# Redesigning a helical minibinder for the nucleoid-associated protein IPM51_12750

Target, the nucleoid-associated protein IPM51_12750 from Bacteroidota: MLGKMGDMYAKLKEAKKLADEIKNKLEQTLVEGEAASGDIKVQVNGNRKVLSVTIASAVQHGDKIFLEENIVKALNEALIKAEKLNEEEMKKAAGGILPGFS

Starting binder, a 79-residue minibinder: SEEEAKRLIEALKEIKKEIKESHDSSEAKFYAEIIKEFKKEVKKEEEEESEGDDEESRELYEEALELLDELLDILSDSQ

Folding the sequences together gives this model.
């Protein structure tokens, strides 16, 4: 009568559980961006939360504009990597759930 | 069963609320893929059920399809 809708309910519950698990995994997964030949490093997690900025002493005490621009570069690199990782994990998870309908 | 259909509808309403609150575009894309497949499956089931005369089942399919369409609209706006 309405048999597929019960299967969909079970799949939706599985999907929510999996999405929550992936978000928790990504919270603990570190992604790094860098600039200034590695002298500026930014760490974010897989959920695009910025965790730390590390600056070598020579760059810290150098040109202000160079420092600011390279922090932005390192940050944007880290955020792009985190976004891509999140997308790949969620897309892979969706693919694993969808074949279960067949 | 009718109870399972109602549980699905309630679960979809909860997902709708969660998506509106989270603003996570990757999670929205995840659900959008699943909801598109749910819509295909509900349409196939409605077509098979329409060979019968059960009005109550038909109303549940229509309610589910309306909610699935509403969710897809919300999920596309999250992008």
């Amino acid at each position: 009568m309405l048999g597929k809708m019960g299967d969909m309910y079970a799949k939706l519950k599985e999907a929510k559980k999996l999405a929550d698990e992936i978000k928790n995994k990504l919270e603990q997964t570190l992604v790094e961006g860098e600039a200034a030949s590695g002298d500026i490093k930014v760490q974010v997690n897989g959920n695009r939360k910025v965790l730390s900025v590390t600056i070598a002493s020579a760059v810290q005490h150098g040109d202000k504009i160079f420092l600011e621009e390279n922090i932005v570069k390192a940050l944007n690199e880290a955020l792009i990597k985190a976004e891509k990782l999140n997308e790949e994990e969620m897309k892979k998870a969706a693919g694993g759930i969808l074949p279960g309908f067949s | 069963s009718e109870e399972e259909a109602k549980r699905l509808i309630e679960a979809l309403k909860e997902i709708k609320k969660e998506i509106k609150e989270s603003h996570d575009s990757s999670e929205a894309k995840f659900y959008a893929e699943i909801i598109k497949e749910f819509k295909k499956e509900v349409k196939k089931e409605e077509e098979e059920e329409s060979e019968g005369d059960d009005e109550e089942s038909r109303e549940l399919y229509e309610e589910a399809l309306e909610l699935l369409d509403e969710l897809l609209d919300i999920l596309s706006d999250s992008q």

The binder sat across two target helices. One supplied M5, M8, Y9, L12, A15 and A19; the other supplied M90, A93, A94, I97, L98 and F101. Charged target residues, including K16, K23 and E87, lined this largely hydrophobic strip. Binder helices 1 and 2 made most of the contacts, and helix 3 touched only the target's first few residues.

Structures and outcomes here were all computed, not measured: each effect is a structure prediction model's judgement of the interface. Each variant below was built on the working design, meaning the best one up to that point.

1. In this model, A5S + R7V + E27L + F30W appeared to leave the binder far worse at binding the target, and the working design stayed as it was. On helix 1, A5 had touched target L2 and M5, while R7 lay against Y9. On helix 2, E27 formed a salt bridge with K23, and F30 sat among A15, A19, M90, A93, A94 and I97. The model could not place the edited binder with confidence, so its new contacts can't be read. Tryptophan's extra bulk at position 30 may have been part of the problem.

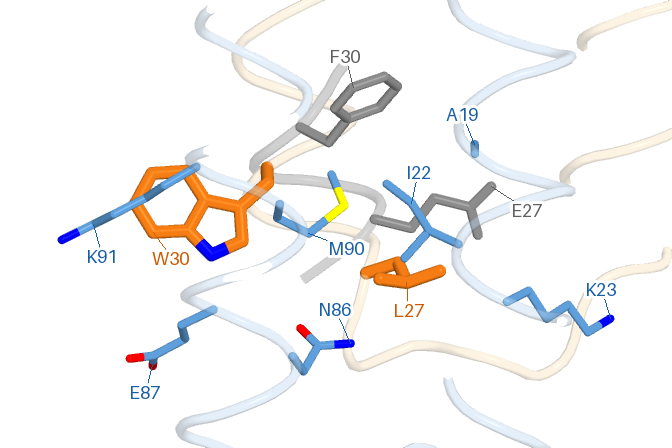
F30W and E27L near target residues A19, K23, N86 and M90, with the old side chains in gray, the new ones in orange and the target in blue. These views use one predicted model apiece and draw its polar contacts as dashes; a bond that most other predictions lack is treated as absent in the text.

2. L8A + S26N + F30W + E41W was a large predicted loss for binding, and none of it was kept. L8, on helix 1, had packed against target M5, M8 and Y9. On helix 2, S26 had met N86, F30 had held its six-residue hydrophobic patch, and E41 had rested on M8. Again no reliable placement came back. Alanine offers less hydrophobic surface than leucine, which may have hurt at position 8, but the four edits can't be separated.

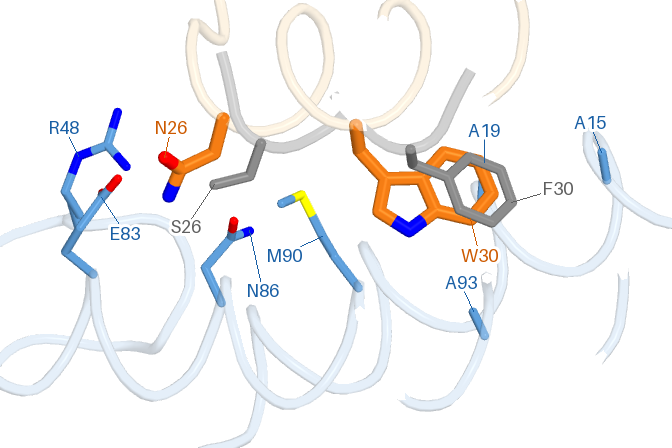
F30W and S26N near target residues A15, A19, N86, M90 and A93.

3. Judged against the working design, the E4D + L8K + F38Y + E49D variant's predicted hold on the target was looser, so the design was unchanged. The binder shifted on the target. D4, K8 and D49 lost the contacts their predecessors had made with G6, with M5, M8 and Y9, and with M1. On helix 2, Y38 kept M8 and F101 but lost K11 and L12. A charged lysine probably suits the hydrophobic surroundings of position 8 poorly. New contacts elsewhere, including a D24 salt bridge with K23, came without a better prediction.

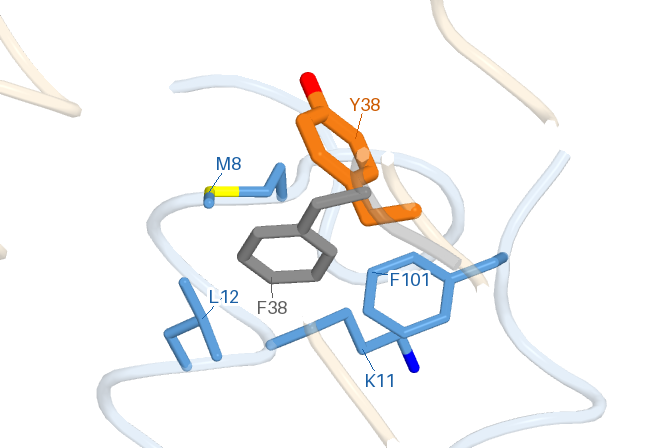
F38Y near target residues M8, K11, L12 and F101.

4. Predicted binding to the target under E2R + E33Y + F38V + A64I was about the same, and the edits were not carried forward. V38 kept only F101 of the four residues F38 had touched. Meanwhile R2 packed against target L2, Y33 against L98, and I64, on helix 3, against M5. Those added contacts may have offset the smaller side chain at 38. K29 also lost its salt bridge with E87.

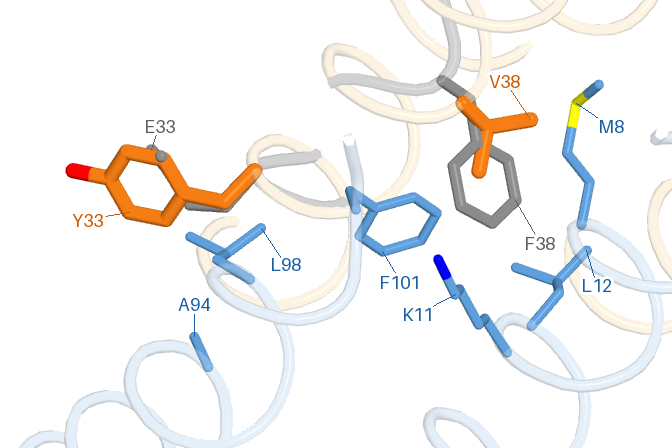
F38V and E33Y near target residues M8, L12, L98 and F101.

5. In this model, E18T + E27M + E33D + F38L appeared to leave the binder about equally good at binding the target, and the working design stood. T18 gave up a salt bridge with K16, but also a like charge near D20. M27 lost the salt bridge with K23 while keeping contact with that residue and adding M90. D33, like E33, only grazed L98. L38 held on to M8 and F101, perhaps because leucine is still hydrophobic.

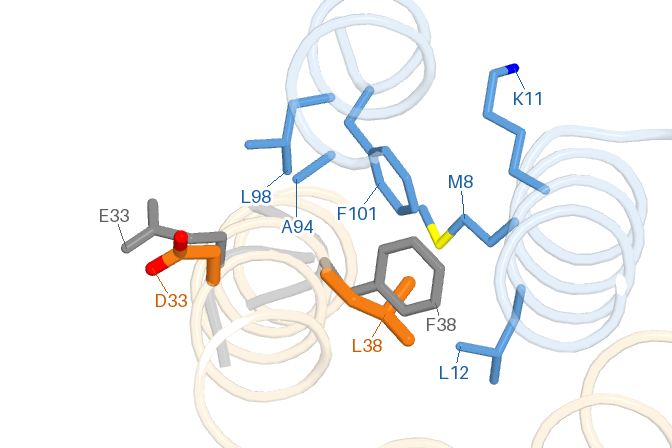
F38L and E33D near target residues M8, L12, L98 and F101.

6. L8K + E27K + I34L + F38Y was a large predicted loss for binding, so nothing changed in the working design. Before the edits, L8 covered M5, M8 and Y9, E27 paired with K23, I34 packed against L98, and F38 reached M8, K11, L12 and F101. The model gave no trustworthy placement afterwards. K27 would bring a positive charge towards K23, replacing attraction with likely repulsion, though the other three edits may have contributed.

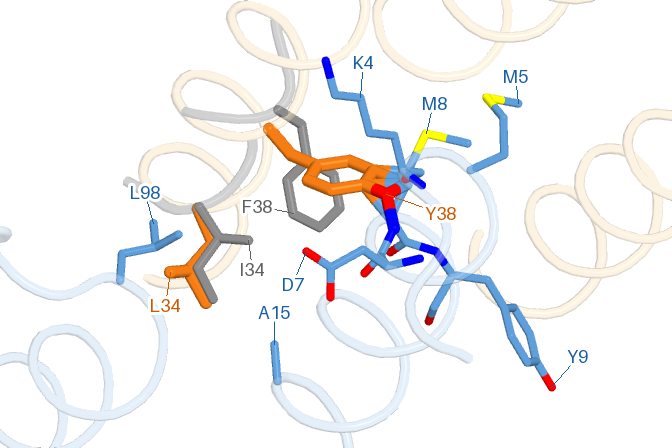
F38Y and I34L near target residues M5, M8, Y9 and L98.

7. Judged against the working design, the S26G + E33A variant's predicted hold on the target was firmer, and both edits were carried forward. At the start of helix 2, S26 had packed against N86; G26 instead made a hydrogen bond to N86 through its own backbone. Neighboring S25 gained a hydrogen bond to E87. Position 33 made only slight contact with L98 before and after. Glycine's lack of a side chain may have helped at 26, but the pair was not tested apart.

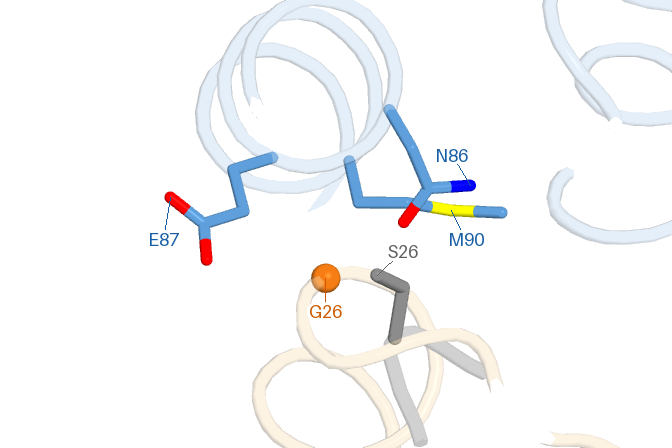
S26G near target residues N86, E87 and M90.

8. Predicted binding to the target under E4D + A11N + E45F + E49A was badly impaired, and the working design was kept. Late in helix 2, F45 gained contacts, meeting M1, M5 and M8 as well as K4. But D4 lost G6 and only skimmed M1 and L2, A49 lost M1, and N11 still met Y9. Aspartate is shorter than glutamate, which may explain the weaker contact at position 4. More contacts at 45 did not rescue the set.

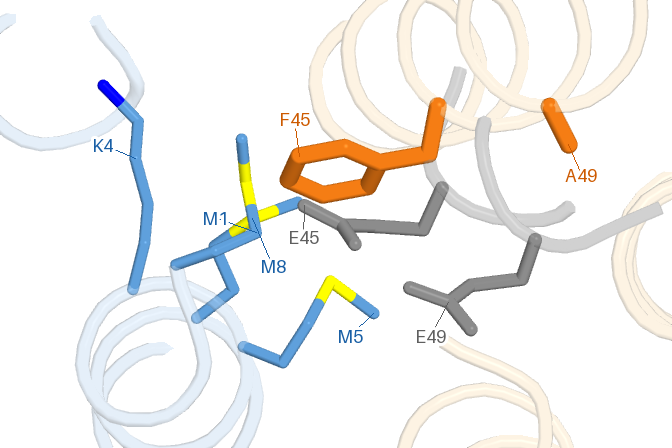
E45F and E49A near target residues M1, K4, M5 and M8.

9. In this model, A5M + L8I + I34V + D53A appeared to leave the binder better at binding the target, and all four edits joined the working design. M5 of the binder now packed firmly against M5 of the target, which A5 had hardly reached. I8 exchanged target M5 for Y9. On helix 2, V34 kept F101 and added A15. A53, in a loop, touched nothing, just as D53 had. Methionine's larger hydrophobic side chain probably helped at position 5, though no edit was isolated.

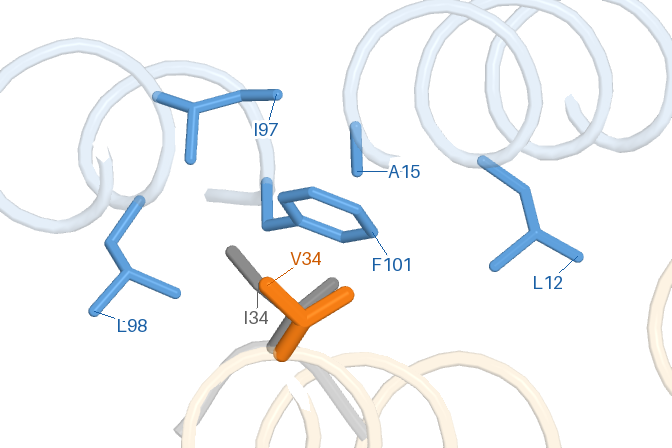
I34V near target residues L12, A15, L98 and F101.

10. R7F + S25D was a predicted loss for binding, and the working design did not change. F7 still packed against Y9. S25, however, had hydrogen bonds to E83 and E87, and D25 instead placed a negative charge near E83. Repulsion between them is a likely contributor. Nearby, D24 lost its salt bridge with R48, and E27 lost its backbone hydrogen bond to N86.

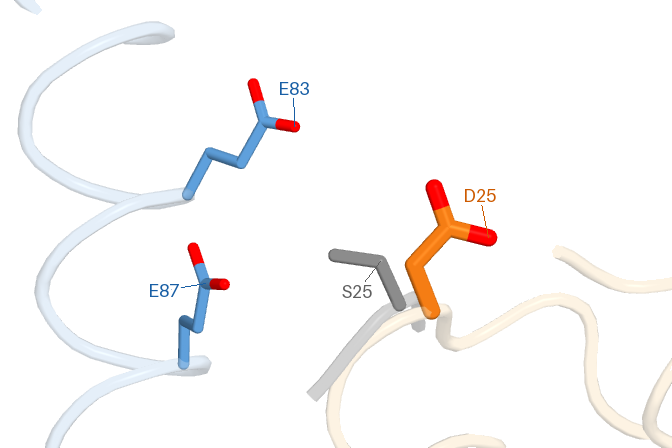
S25D near target residues E83 and E87.

11. Judged against the working design, the R7Y + D24W + F30Y + Y31L variant's predicted hold on the target was far looser, and it was set aside. The binder shifted. Y7 lost Y9, and W24 traded R48 and N86 for K16, A19 and K23. Y30 kept M90 and A93 and gained F101, but lost A15, A19, A94 and I97. L31 kept K16 and swapped A19 for A15. Tyrosine's polar hydroxyl may fit poorly in the hydrophobic setting of position 30.

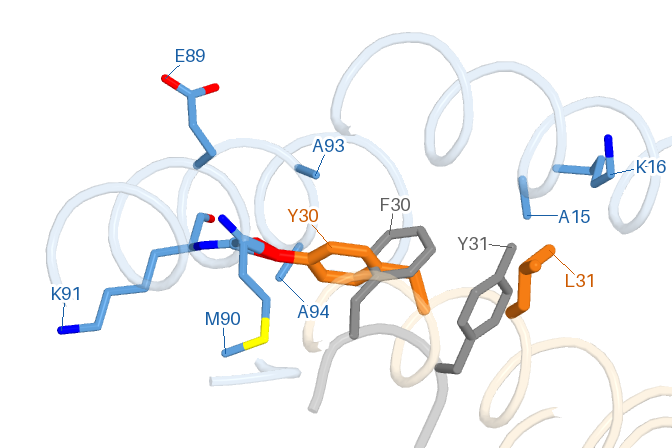
F30Y and Y31L near target residues A15, K16, M90, A93 and A94.

12. Predicted binding to the target under F30L + L67V was impaired, and neither edit was kept. L30 held A15, M90, A93 and A94 but lost A19 and I97. Position 67, on helix 3, touched nothing either way, so suspicion falls mainly on F30L, without proof. Leucine is smaller than phenylalanine and has no aromatic ring, which may account for the lost contacts. E4 also lost its contacts with M5 and G6.

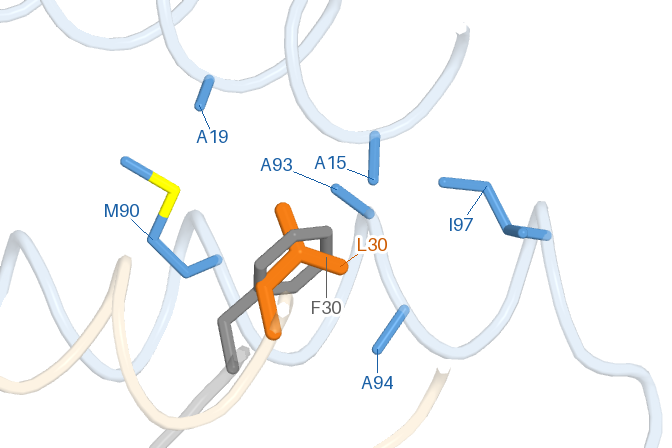
F30L near target residues A15, A19, M90, A93, A94 and I97.

13. In this model, L12A + F30L appeared to leave the binder far worse at binding the target, so the working design remained. L30 made the same reduced set of contacts as in the previous variant. On helix 1, L12 of the binder had packed against L12 of the target, and A12 no longer reached it. Alanine is probably too small to fill that role.

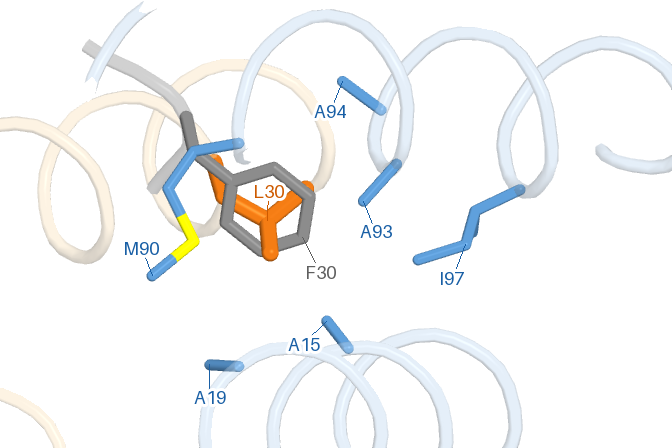
F30L, in the variant with L12A, near target residues A15, A19, M90, A93, A94 and I97.

14. E4D + E18Q + F30I + E45K was a large predicted loss for binding, and nothing was carried forward. I30 kept A15, M90 and A94 but lost A19, A93 and I97, plausibly because isoleucine is smaller than phenylalanine. Q18 lost salt bridges with K16 and K23, D4 left M5 and G6 for L2, and K45 left K4 and M5 for M1. The binder shifted, so these effects can't be untangled.

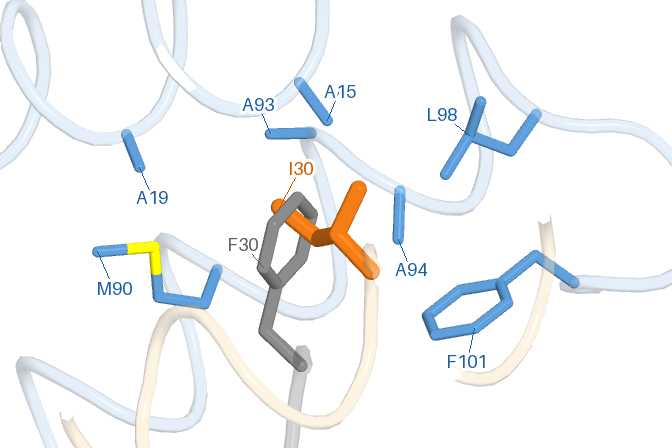
F30I near target residues A15, A19, M90, A93 and A94.

15. Judged against the working design, the E4D + G26F + E27T + F38Y variant's predicted hold on the target was far looser, and the design stayed put. F26 gained A19, I22, L26 and M90, but the backbone hydrogen bond to N86 was gone. T27 lost the K23 salt bridge, and Y38 moved from L12 and F101 towards M1, K4 and M5. The whole binder shifted, perhaps partly to make room for phenylalanine where glycine had been.

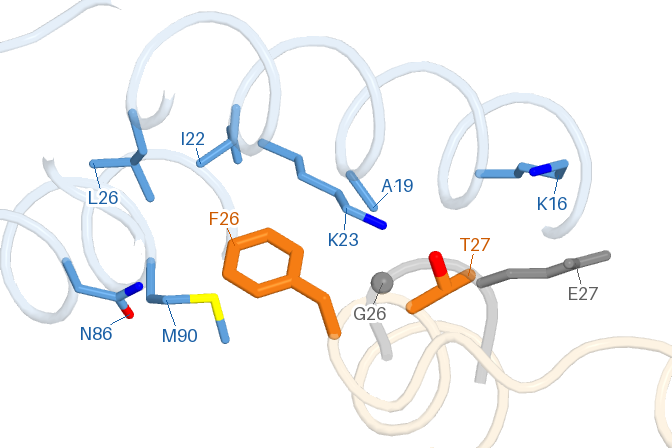
G26F and E27T near target residues A19, I22, K23, N86 and M90, with the old binder laid onto the new pose.

16. Predicted binding to the target under H23R + F30L was badly impaired, and neither edit was adopted. H23, in the loop before helix 2, had made a backbone hydrogen bond to R48; R23 made no lasting contact. Arginine shares R48's positive charge, so repulsion may have contributed. L30 again lost A19 and I97.

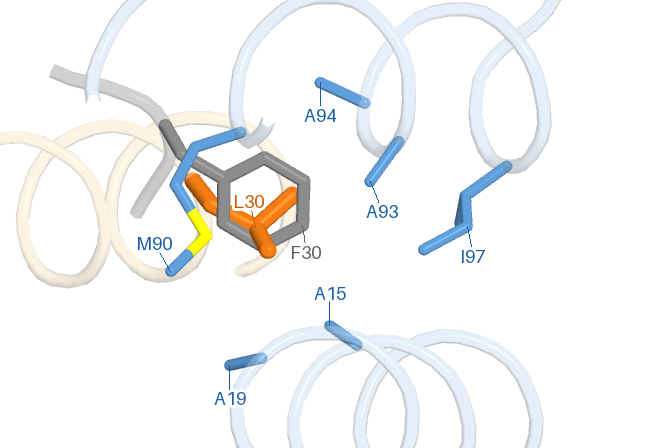
F30L, in the variant with H23R, near target residues A15, A19, M90, A93, A94 and I97.

The overall best was the variant from paragraph 9, which carries A5M, L8I, S26G, E33A, I34V and D53A and is predicted to bind far better than the start.

Final binder: SEEEMKRIIEALKEIKKEIKESHDSGEAKFYAAVIKEFKKEVKKEEEEESEGADEESRELYEEALELLDELLDILSDSQ

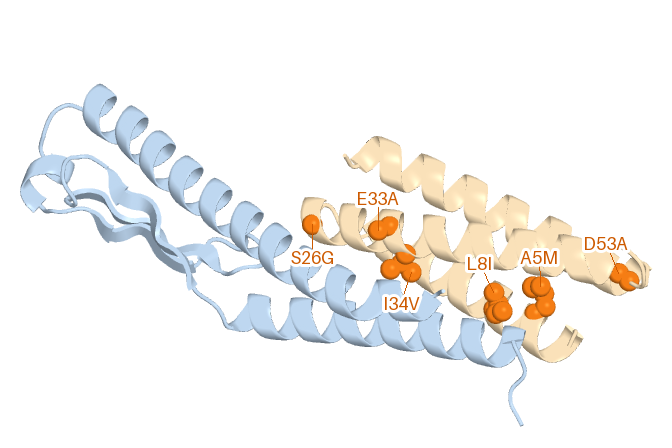
The whole final complex, with the target in pale blue, the binder in pale orange and the side chains that differ from the start as orange spheres.

## What this target wants from a binder

The predictions favor a hydrophobic core with charged and polar contacts around it. Position 30 is the clearest case: phenylalanine spans A15, A19, M90, A93, A94 and I97, and every variant with tryptophan, tyrosine, leucine or isoleucine there scored lower, though always alongside other edits. Position 38 looks more forgiving of size, since valine and leucine appeared in neutral variants, while tyrosine appeared only in losing ones. On helix 1, the predictions favor hydrophobic side chains at 5, 8 and 12, with lysine or alanine at 8 best avoided.

Around that core, they favor keeping E4 near G6, since aspartate there appeared only in losing sets. E27 suits K23, although methionine was tolerated in one neutral combination. Near N86, E83 and E87, glycine at 26 and serine at 25 look preferable to a bulky residue or an added negative charge. Most edits were tested in groups, so these remain leads to test one at a time, and whether the final design binds at all is unknown.